# Side-chain swaps in a minibinder against a DUF4390 protein

The target was a DUF4390 domain-containing protein from Zetaproteobacteria.

Target sequence: MAGLAVFVQPAVAADDAGSLQILPDASVIECNATLHAESKAIAVALKDGITGTTVWHFQVAKVRQYWLNDTIADISVTRRVKPDLLSRSWQLVDDSSGISRRVYQLDEAVHFLSSLEQFPVLDRSLLTNGIPYRMSVKVEVHYGEFKQAWWSDIWHPAQATLQQDFRLQK

Starting minibinder sequence: MKRYDLPPERAARLVRLARAHVRYYARLFGEDEDDMWAAADIEIRPLRGNVYLIIIRIPNEDGGYGQFSYLRIKLAA

In silico complex, binder last:
Amino acid sequence: MAGLAVFVQPAVAADDAGSLQILPDASVIECNATLHAESKAIAVALKDGITGTTVWHFQVAKVRQYWLNDTIADISVTRRVKPDLLSRSWQLVDDSSGISRRVYQLDEAVHFLSSLEQFPVLDRSLLTNGIPYRMSVKVEVHYGEFKQAWWSDIWHPAQATLQQDFRLQK
Amino acid sequence: MKRYDLPPERAARLVRLARAHVRYYARLFGEDEDDMWAAADIEIRPLRGNVYLIIIRIPNEDGGYGQFSYLRIKLAA
């Protein structure tokens, strides 16, 4: 019975604002992205009836040794949660479509705002096996009324920047 | 409605990404992904070089369209 009490597993980095896991095995490369450090503030705001918005900016770039990296893809996702204190529920809204879903559990609303699960980023065929690439995700968090137009290049300070280098296997 | 005028191999790579996004939205909203794909309006615009803008529009529940995603994709040479 050696070592169970002293066994050290590799752990998620201690002070991470979030996590990014690249899922490279499908024909469309996906990711799991989570904003960790802000989730309590998000929960407080949503419980207090304050609208929350997260904007996720994905960039995938080819890493080059002697030049600026070559951007392959830029993708933005906007998620919004509108509390409804009268019905004790939260309206989950995707970015500009008006399509929405209502949930009655705070943790579902927080999860919707603070994570992307199996989010499709780009087609695998756009990448070359063995070449180093970098996926970067900048996450903005906004409370109260916030609107970002799809045509806008206006930048906003990121709450978190997540980054992961990867290569495709043969 | 799919609107693009590209060689088939090039179009297939871009359309596959667009369909993955539609599947993603169908999962989020509990909708049938084949129905949503049939209803989706996909437009692909060539920009400069091998760069393309993919515009994905999915009908909202009140009968209009919204704009969900703008994907700027550079295809390998």
């Amino acid at each position: 019975m050696a070592g169970l009490a002293v066994f050290v597993q590799p752990a998620v980095a201690a002070d991470d604002a979030g996590s990014l896991q690249i899922l490279p095995d499908a024909s469309v490369i996906e990711c799991n992205a989570t904003l960790h450090a802000e989730s309590k503030a998000i929960a407080v705001a949503l419980k207090d009836g304050i609208t929350g918005t997260t904007v996720w900016h994905f960039q995938v770039a080819k890493v080059r040794q002697y030049w600026l990296n070559d951007t392959i893809a830029d993708i933005s996702v906007t998620r919004r949660v509108k509390p409804d204190l009268l019905s004790r529920s939260w309206q989950l809204v995707d970015d500009s479509s008006g399509i929405s879903r209502r949930v009655y559990q705070l943790d579902e609303a927080v999860h919707f705002l603070s994570s992307l699960e199996q989010f499709p980023v780009l087609d695998r065929s756009l990448l070359t096996n063995g070449i180093p690439y970098r996926m970067s995700v900048k996450v903005e968090v906004h409370y109260g009324e916030f609107k970002q137009a799809w045509w806008s290049d206006i930048w906003h300070p990121a709450q978190a920047t997540l980054q992961q280098d990867f290569r495709l296997q043969k | 409605m799919k609107r693009y005028d590209l060689p088939p191999e090039r179009a297939a790579r871009l359309v596959r990404l667009a369909r993955a996004h539609v599947r993603y939205y169908a999962r989020l909203f509990g909708e049938d992904e084949d129905d949503m794909w049939a209803a989706a309006d996909i437009e692909i615009r060539p920009l400069r070089g091998n760069v393309y803008l993919i515009i994905i529009r999915i009908p909202n529940e009140d009968g209009g369209y919204g704009q969900f995603s703008y994907l700027r994709i550079k295809l390998a040479a």

All structures and binding outcomes were computed rather than measured, with a model scoring each interface.

## Tyr24His

Binder Tyr24, in the first helix, hydrogen-bonded to target Arg79 and lay against Gln118, Phe119 and Pro120. Swapping it for histidine left predicted affinity about level, so the starting design remained the running best. Histidine kept the Arg79 bond, met Phe119 and Pro120, and bonded to the Gln118 backbone, suggesting that another flat ring could serve here.

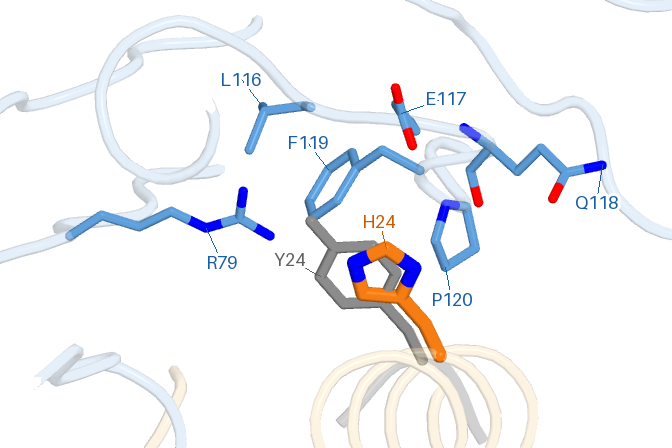
Tyr24His, with the old side chain in gray, the new one in orange, and target residues including Arg79, Phe119 and Pro120 in blue. Here and below, any dashes link polar atoms that lie close in one sampled model; the text follows the consensus of the predictions, so the two can differ.

## Tyr24Ile

The same tyrosine, beside target Arg79 and Phe119, was next replaced by isoleucine. The predicted effect was negative, and tyrosine stayed. The model could not place this variant reliably, so its contacts were unknown. A branched aliphatic side chain may have been a poor substitute for a ring on this surface.

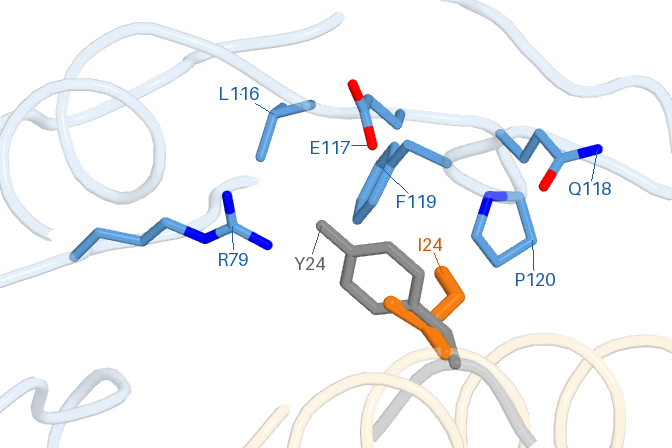
Tyr24Ile, laid onto the earlier design's pose, near target Arg79, Phe119 and Pro120.

## Leu28Ile and Phe68Leu

This step changed binder Leu28, which touched target Phe112 and bonded through its backbone to Arg101, and the binder's loop residue Phe68, which grazed target Asp95 and Ser96. The pair made no clear difference to the score and was set aside. Both new side chains made only glancing contact. Binder Gln67 gained a backbone bond to target Ser97 while binder Arg72 lost its salt bridge to target Asp74, possibly an even trade.

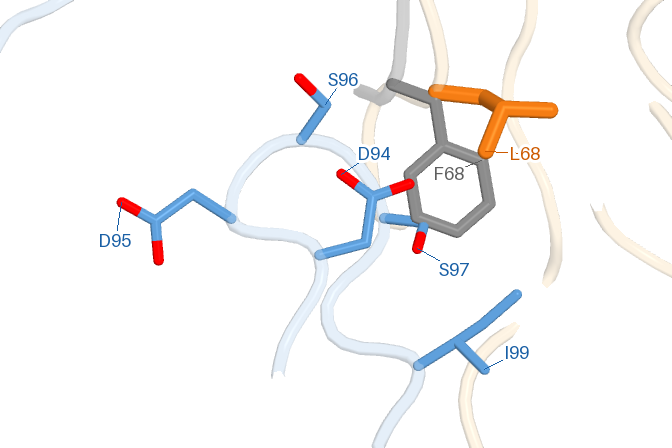
Phe68Leu beside target Asp95, Ser96 and Ser97.

## Arg13Pro

Arg13, in the binder's first helix, rested against target Ser125 before being swapped for proline. Predicted affinity rose sharply, and the variant became the running best. Pro13 met target Asp123 and Leu126, and binder Leu17 gained contact with target Pro120 and Val121, although contacts with target Trp150 and Asp74 were lost. Removing the long, charged side chain probably let the helix settle more snugly.

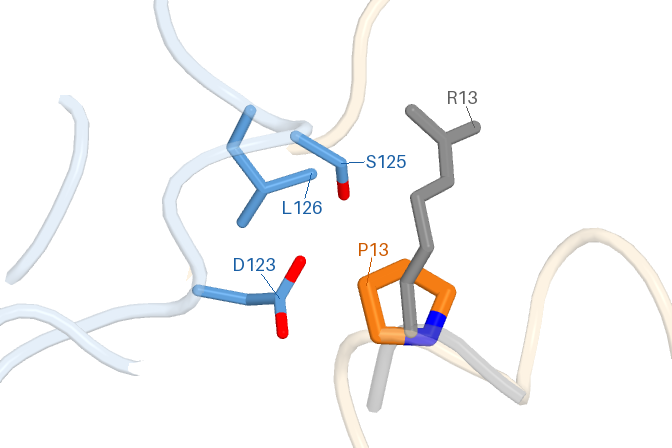
Arg13Pro with target Asp123, Ser125 and Leu126.

## Gln67Met and Phe68Ser

Two binder loop residues changed together: Gln67, which skimmed target residues 95 to 97, and Phe68, which now lay on target Ser96 and Ser97 and shared a backbone bond with Ser96. Predicted binding hardly moved, and neither swap was kept. Met67 touched target Ser97 and Ile99 and formed a backbone bond with Ser97, but Ser68 lost the bond to Ser96. The loop seemed merely to exchange one attachment for another.

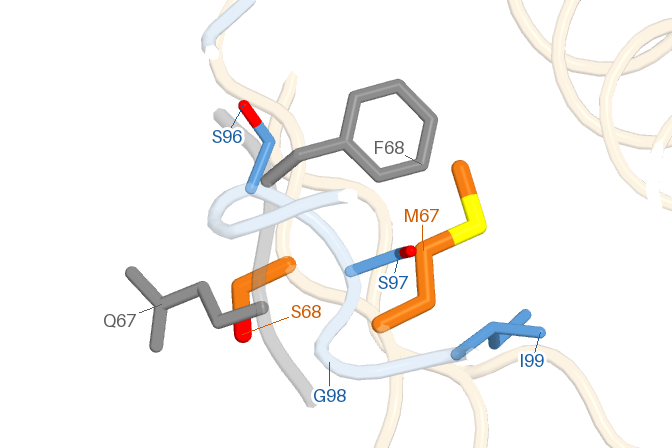
Gln67Met and Phe68Ser alongside target Ser96, Ser97, Gly98 and Ile99.

## Met36Glu

Glutamate replaced Met36, which reached from the binder's second helix to target Ile99. The predicted effect was neutral, leaving the running best unchanged. Glu36 found no lasting partner, while binder Gln67 took up contact with Ile99 amid other rearrangements. The methionine contact therefore appeared dispensable.

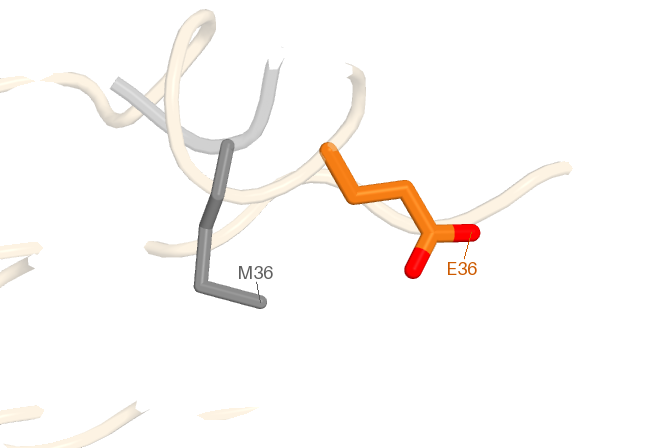
Met36Glu, with the old binder laid onto the new pose and no target residue near enough to draw.

## Ala20Leu

Ala20, in the binder's first helix, sat against target Val28 and Pro120 and was changed to leucine. This variant was predicted to bind much more weakly and was discarded. Leu20 touched Val28 and Asp123 but not Pro120. Binder Pro13 lost target Asp123, and binder Leu17 lost target Pro120 and Val121. Leucine's forked side chain may have fitted badly enough to displace the helix.

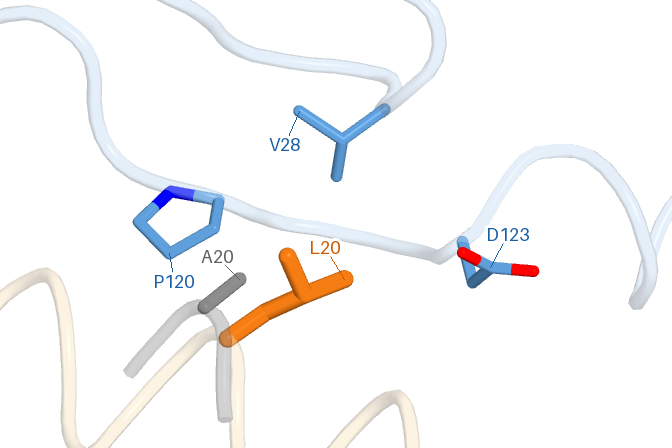
Ala20Leu among target Val28, Pro120 and Asp123.

## Phe29Ala

Binder Phe29, further along that helix, contacted target Asp94, Ile99, Ser100, Arg101 and Phe112. Trimming it to alanine gave a design that was superior by the score and became the running best. Ala29 retained only Ile99, and some other contacts disappeared, while binder Gln67 gained target Ser97 and Gly98. The contacts did not readily explain the gain, though the ring may have crowded this site.

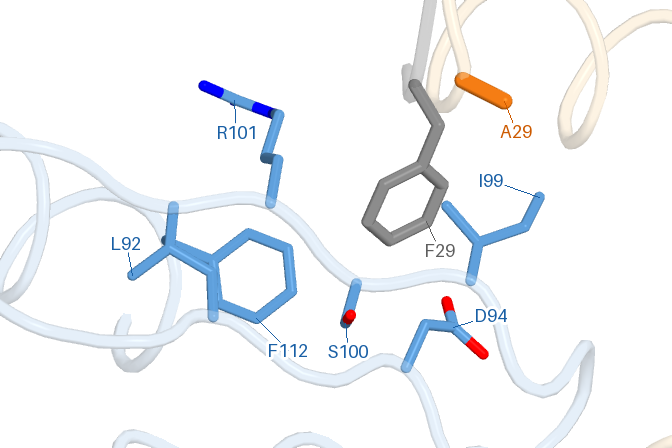
Phe29Ala facing target Asp94, Ile99, Arg101 and Phe112.

## Lys74Val

Valine was tried at Lys74 in the binder's fourth strand, where lysine formed a salt bridge with target Asp70 and both touched Ile72 and paired with its backbone. Predicted affinity fell, so lysine was retained. Valine preserved both interactions with Ile72, pointing to the lost charge pair as the likely cost, even though valine generally suits strands.

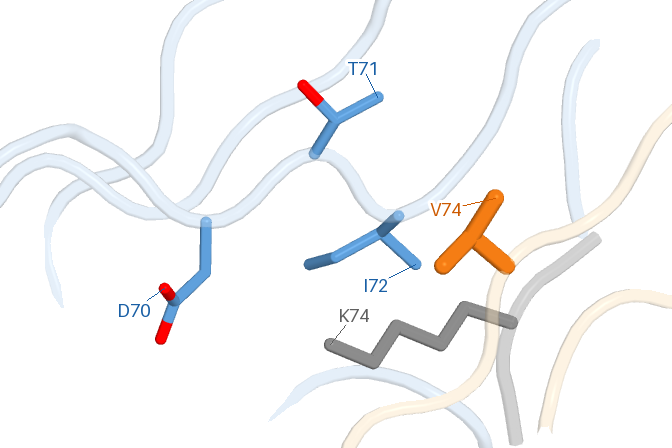
Lys74Val opposite target Asp70, Thr71 and Ile72.

## Tyr24Phe

This swap removed the hydroxyl from binder Tyr24, which still bonded to target Arg79 and lay over Gln118, Phe119 and Pro120. The predicted effect was positive, and Phe24 was carried forward. The ring kept its packing without the hydrogen bond, and binder Leu28 regained contact with target Phe112. Taken with histidine and isoleucine, this suggested that the site favored an aromatic ring and needed no polar group.

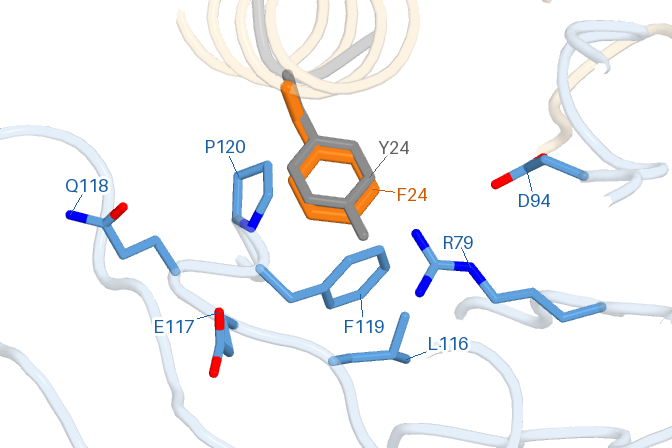
Tyr24Phe with target Arg79, Gln118, Phe119 and Pro120.

## Phe68Pro and Ala76Pro

Prolines replaced two binder loop residues: Phe68, by now only brushing target Ser96, and Ala76, which had no consistent partner. The variant was predicted to bind more tightly and became the running best. Pro68 lightly touched target Asp95 and Ser96, and Pro76 just reached target Leu126, too little to explain the result. Proline restricts the backbone and may have steadied the loops, but neither swap could be credited alone.

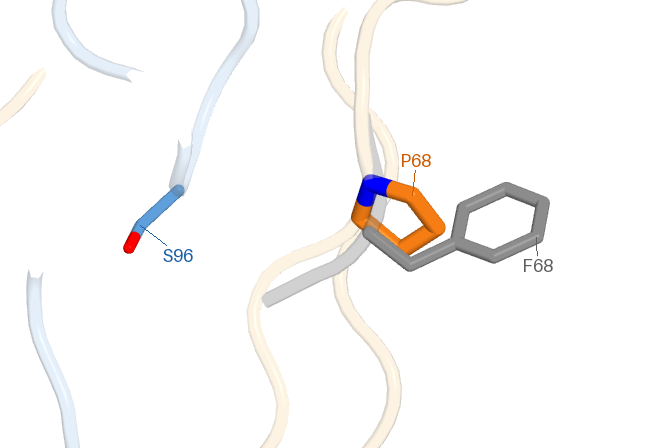
Phe68Pro next to target Ser96.

## Arg27Lys and Pro68Ala

Binder Arg27, which bonded from the first helix to the backbone of target Gln118, became lysine, while binder Pro68, at the fringe of target Asp95 and Ser96, became alanine. The score was essentially unchanged, and the pair was not adopted. Lys27 also bonded to Gln118, and Ala68 grazed Ser96. Lysine apparently could stand in for arginine, and proline at position 68 did not seem essential.

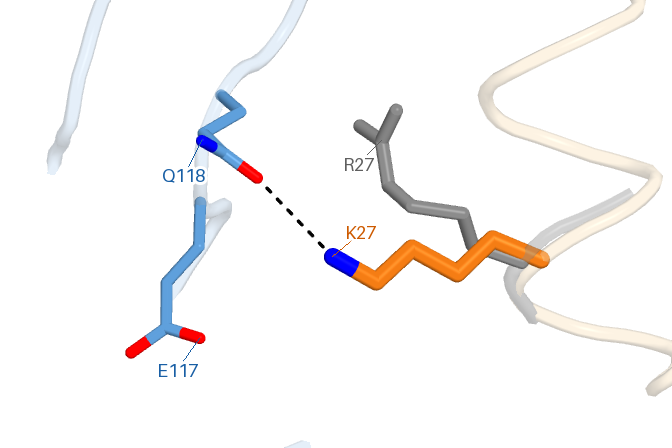
Arg27Lys near target Glu117 and Gln118.

## Ala20Ser

Serine added a hydroxyl to binder Ala20, against target Val28 and Pro120. Predicted affinity held steady, and alanine stayed. Ser20 kept both contacts, presumably because it was small enough to leave the helix in place.

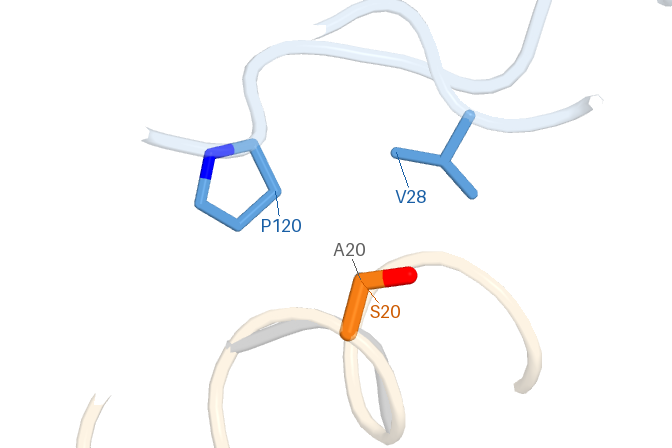
Ala20Ser against target Val28 and Pro120.

## Gln67Asn

Binder Gln67, loosely adjoining target residues 95 to 98, was shortened to asparagine. The swap was expected neither to enhance nor to reduce affinity and was not kept. Asn67 bonded to the backbone of target Asp95, but such a bond between loops may do little more than replace one with water.

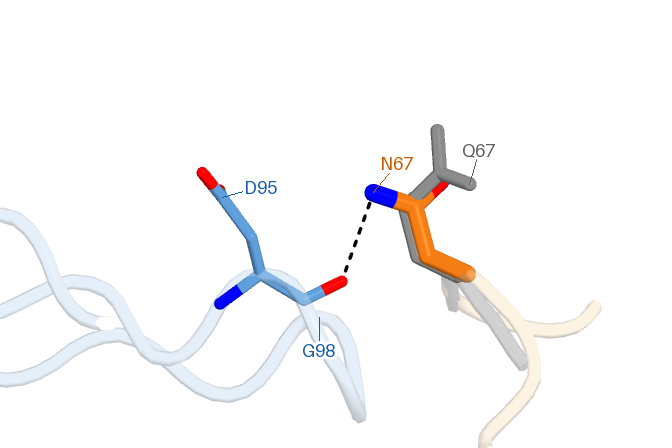
Gln67Asn beside target Asp95 and Gly98.

## Pro13Ser and Arg16Ile

This step altered binder Pro13, which touched target Asp123 and Leu126, and binder Arg16, which formed a salt bridge with Asp123 and a hydrogen bond with target Ser125. The variant scored about level with the running best and did not replace it. Ser13 kept proline's contacts, whereas Ile16 simply leaned on Asp123. Unless the swaps offset each other, position 13 seemed to need compactness more than proline itself, and Arg16's polar bonds seemed expendable.

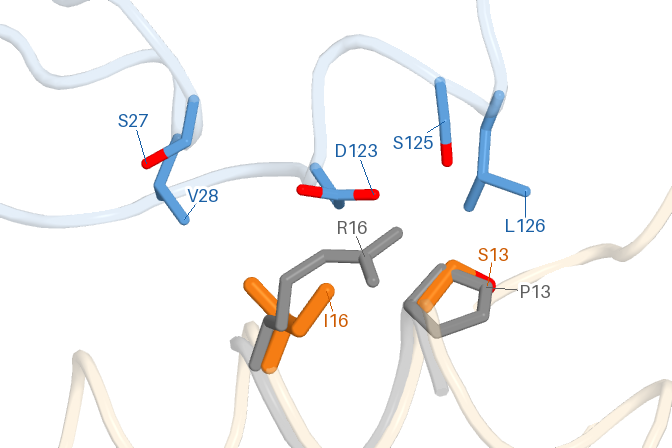
Pro13Ser and Arg16Ile with target Asp123, Ser125 and Leu126.

## Ala20Met

Methionine was then placed at binder Ala20, facing target Val28 and Pro120. There was little predicted effect, and alanine remained. Met20 held both contacts, and binder Arg23 gained a salt bridge to target Glu30, while hydrogen bonds to target Ser125 and Gln118 were lost. A flexible, unbranched chain may have fitted where leucine could not, although leucine was tested in an earlier design.

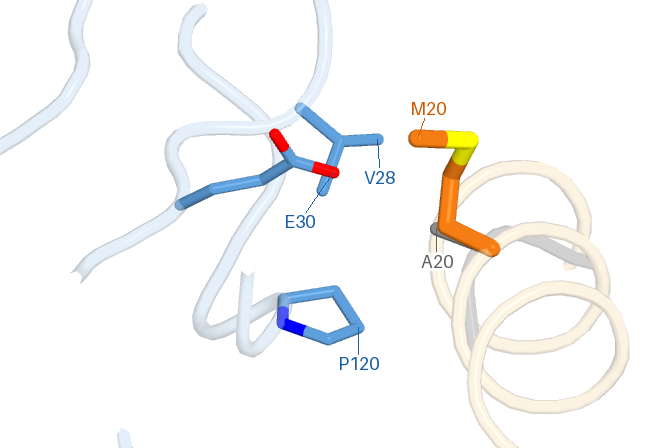
Ala20Met near target Val28, Glu30 and Pro120.

## Gln67Pro

Proline replaced binder Gln67, at the edge of target residues 95 to 98. Modelled affinity was much the same, so glutamine stayed. Pro67 settled against target Ser97 and Gly98, but, as with the other swaps here, closer contact with this loop appeared to add little.

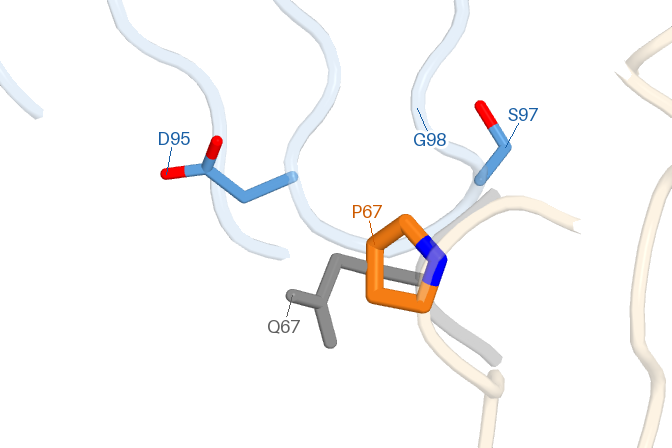
Gln67Pro alongside target Asp95, Ser97 and Gly98.

## Ser69Glu

Ser69, in the binder's fourth strand, bonded to the backbone of target Ser96 through both its backbone and its side chain. Changing it to glutamate was neutral by the score, and serine was kept. Glu69 touched Ser96 without either bond, suggesting that these bonds were not critical.

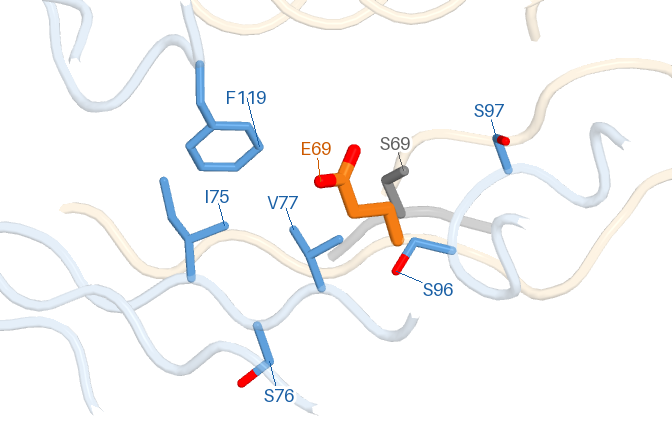
Ser69Glu among target Ile75, Val77, Ser96 and Phe119.

## The resulting design and the target's preferences

The best design overall carried Arg13Pro, Tyr24Phe, Phe29Ala, Phe68Pro and Ala76Pro. It was predicted to bind far more tightly than the start, with a confidently modelled interface.

Final sequence: MKRYDLPPERAAPLVRLARAHVRFYARLAGEDEDDMWAAADIEIRPLRGNVYLIIIRIPNEDGGYGQPSYLRIKLPA

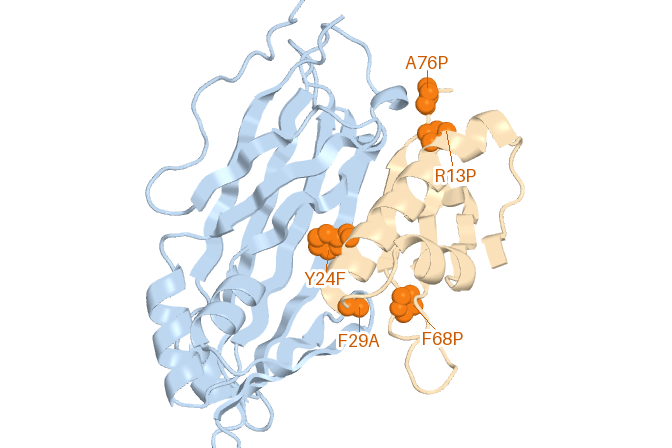
The whole final complex, with the target in pale blue, the binder in pale orange, and side chains differing from the start as orange spheres.

Two binder elements carried the modelled interface. In the first helix, Leu17, Ala20, His21 and Phe24 covered the target surface around Phe119 and Pro120, while binder Tyr25, Leu28 and Ala29 gathered around target Ile99. In the fourth strand, binder Arg72 and Lys74 paired with the backbones of target Asp74 and Ile72, and the hydrophobic binder residues Leu71 and Ile73 met target Ile75 and Ala73.

The predictions favored a binder with a compact residue at 13, an aromatic ring at 24 (preferably phenylalanine), alanine over phenylalanine at 29, and a positive charge at 74 facing target Asp70. Alanine sufficed at 20, with serine and methionine tolerated, and prolines at 68 and 76 helped when introduced together. Extra contacts from position 67 brought no clear benefit. The choices to avoid, by these predictions, were arginine at 13, leucine at 20, isoleucine at 24 and giving up the salt bridge at 74.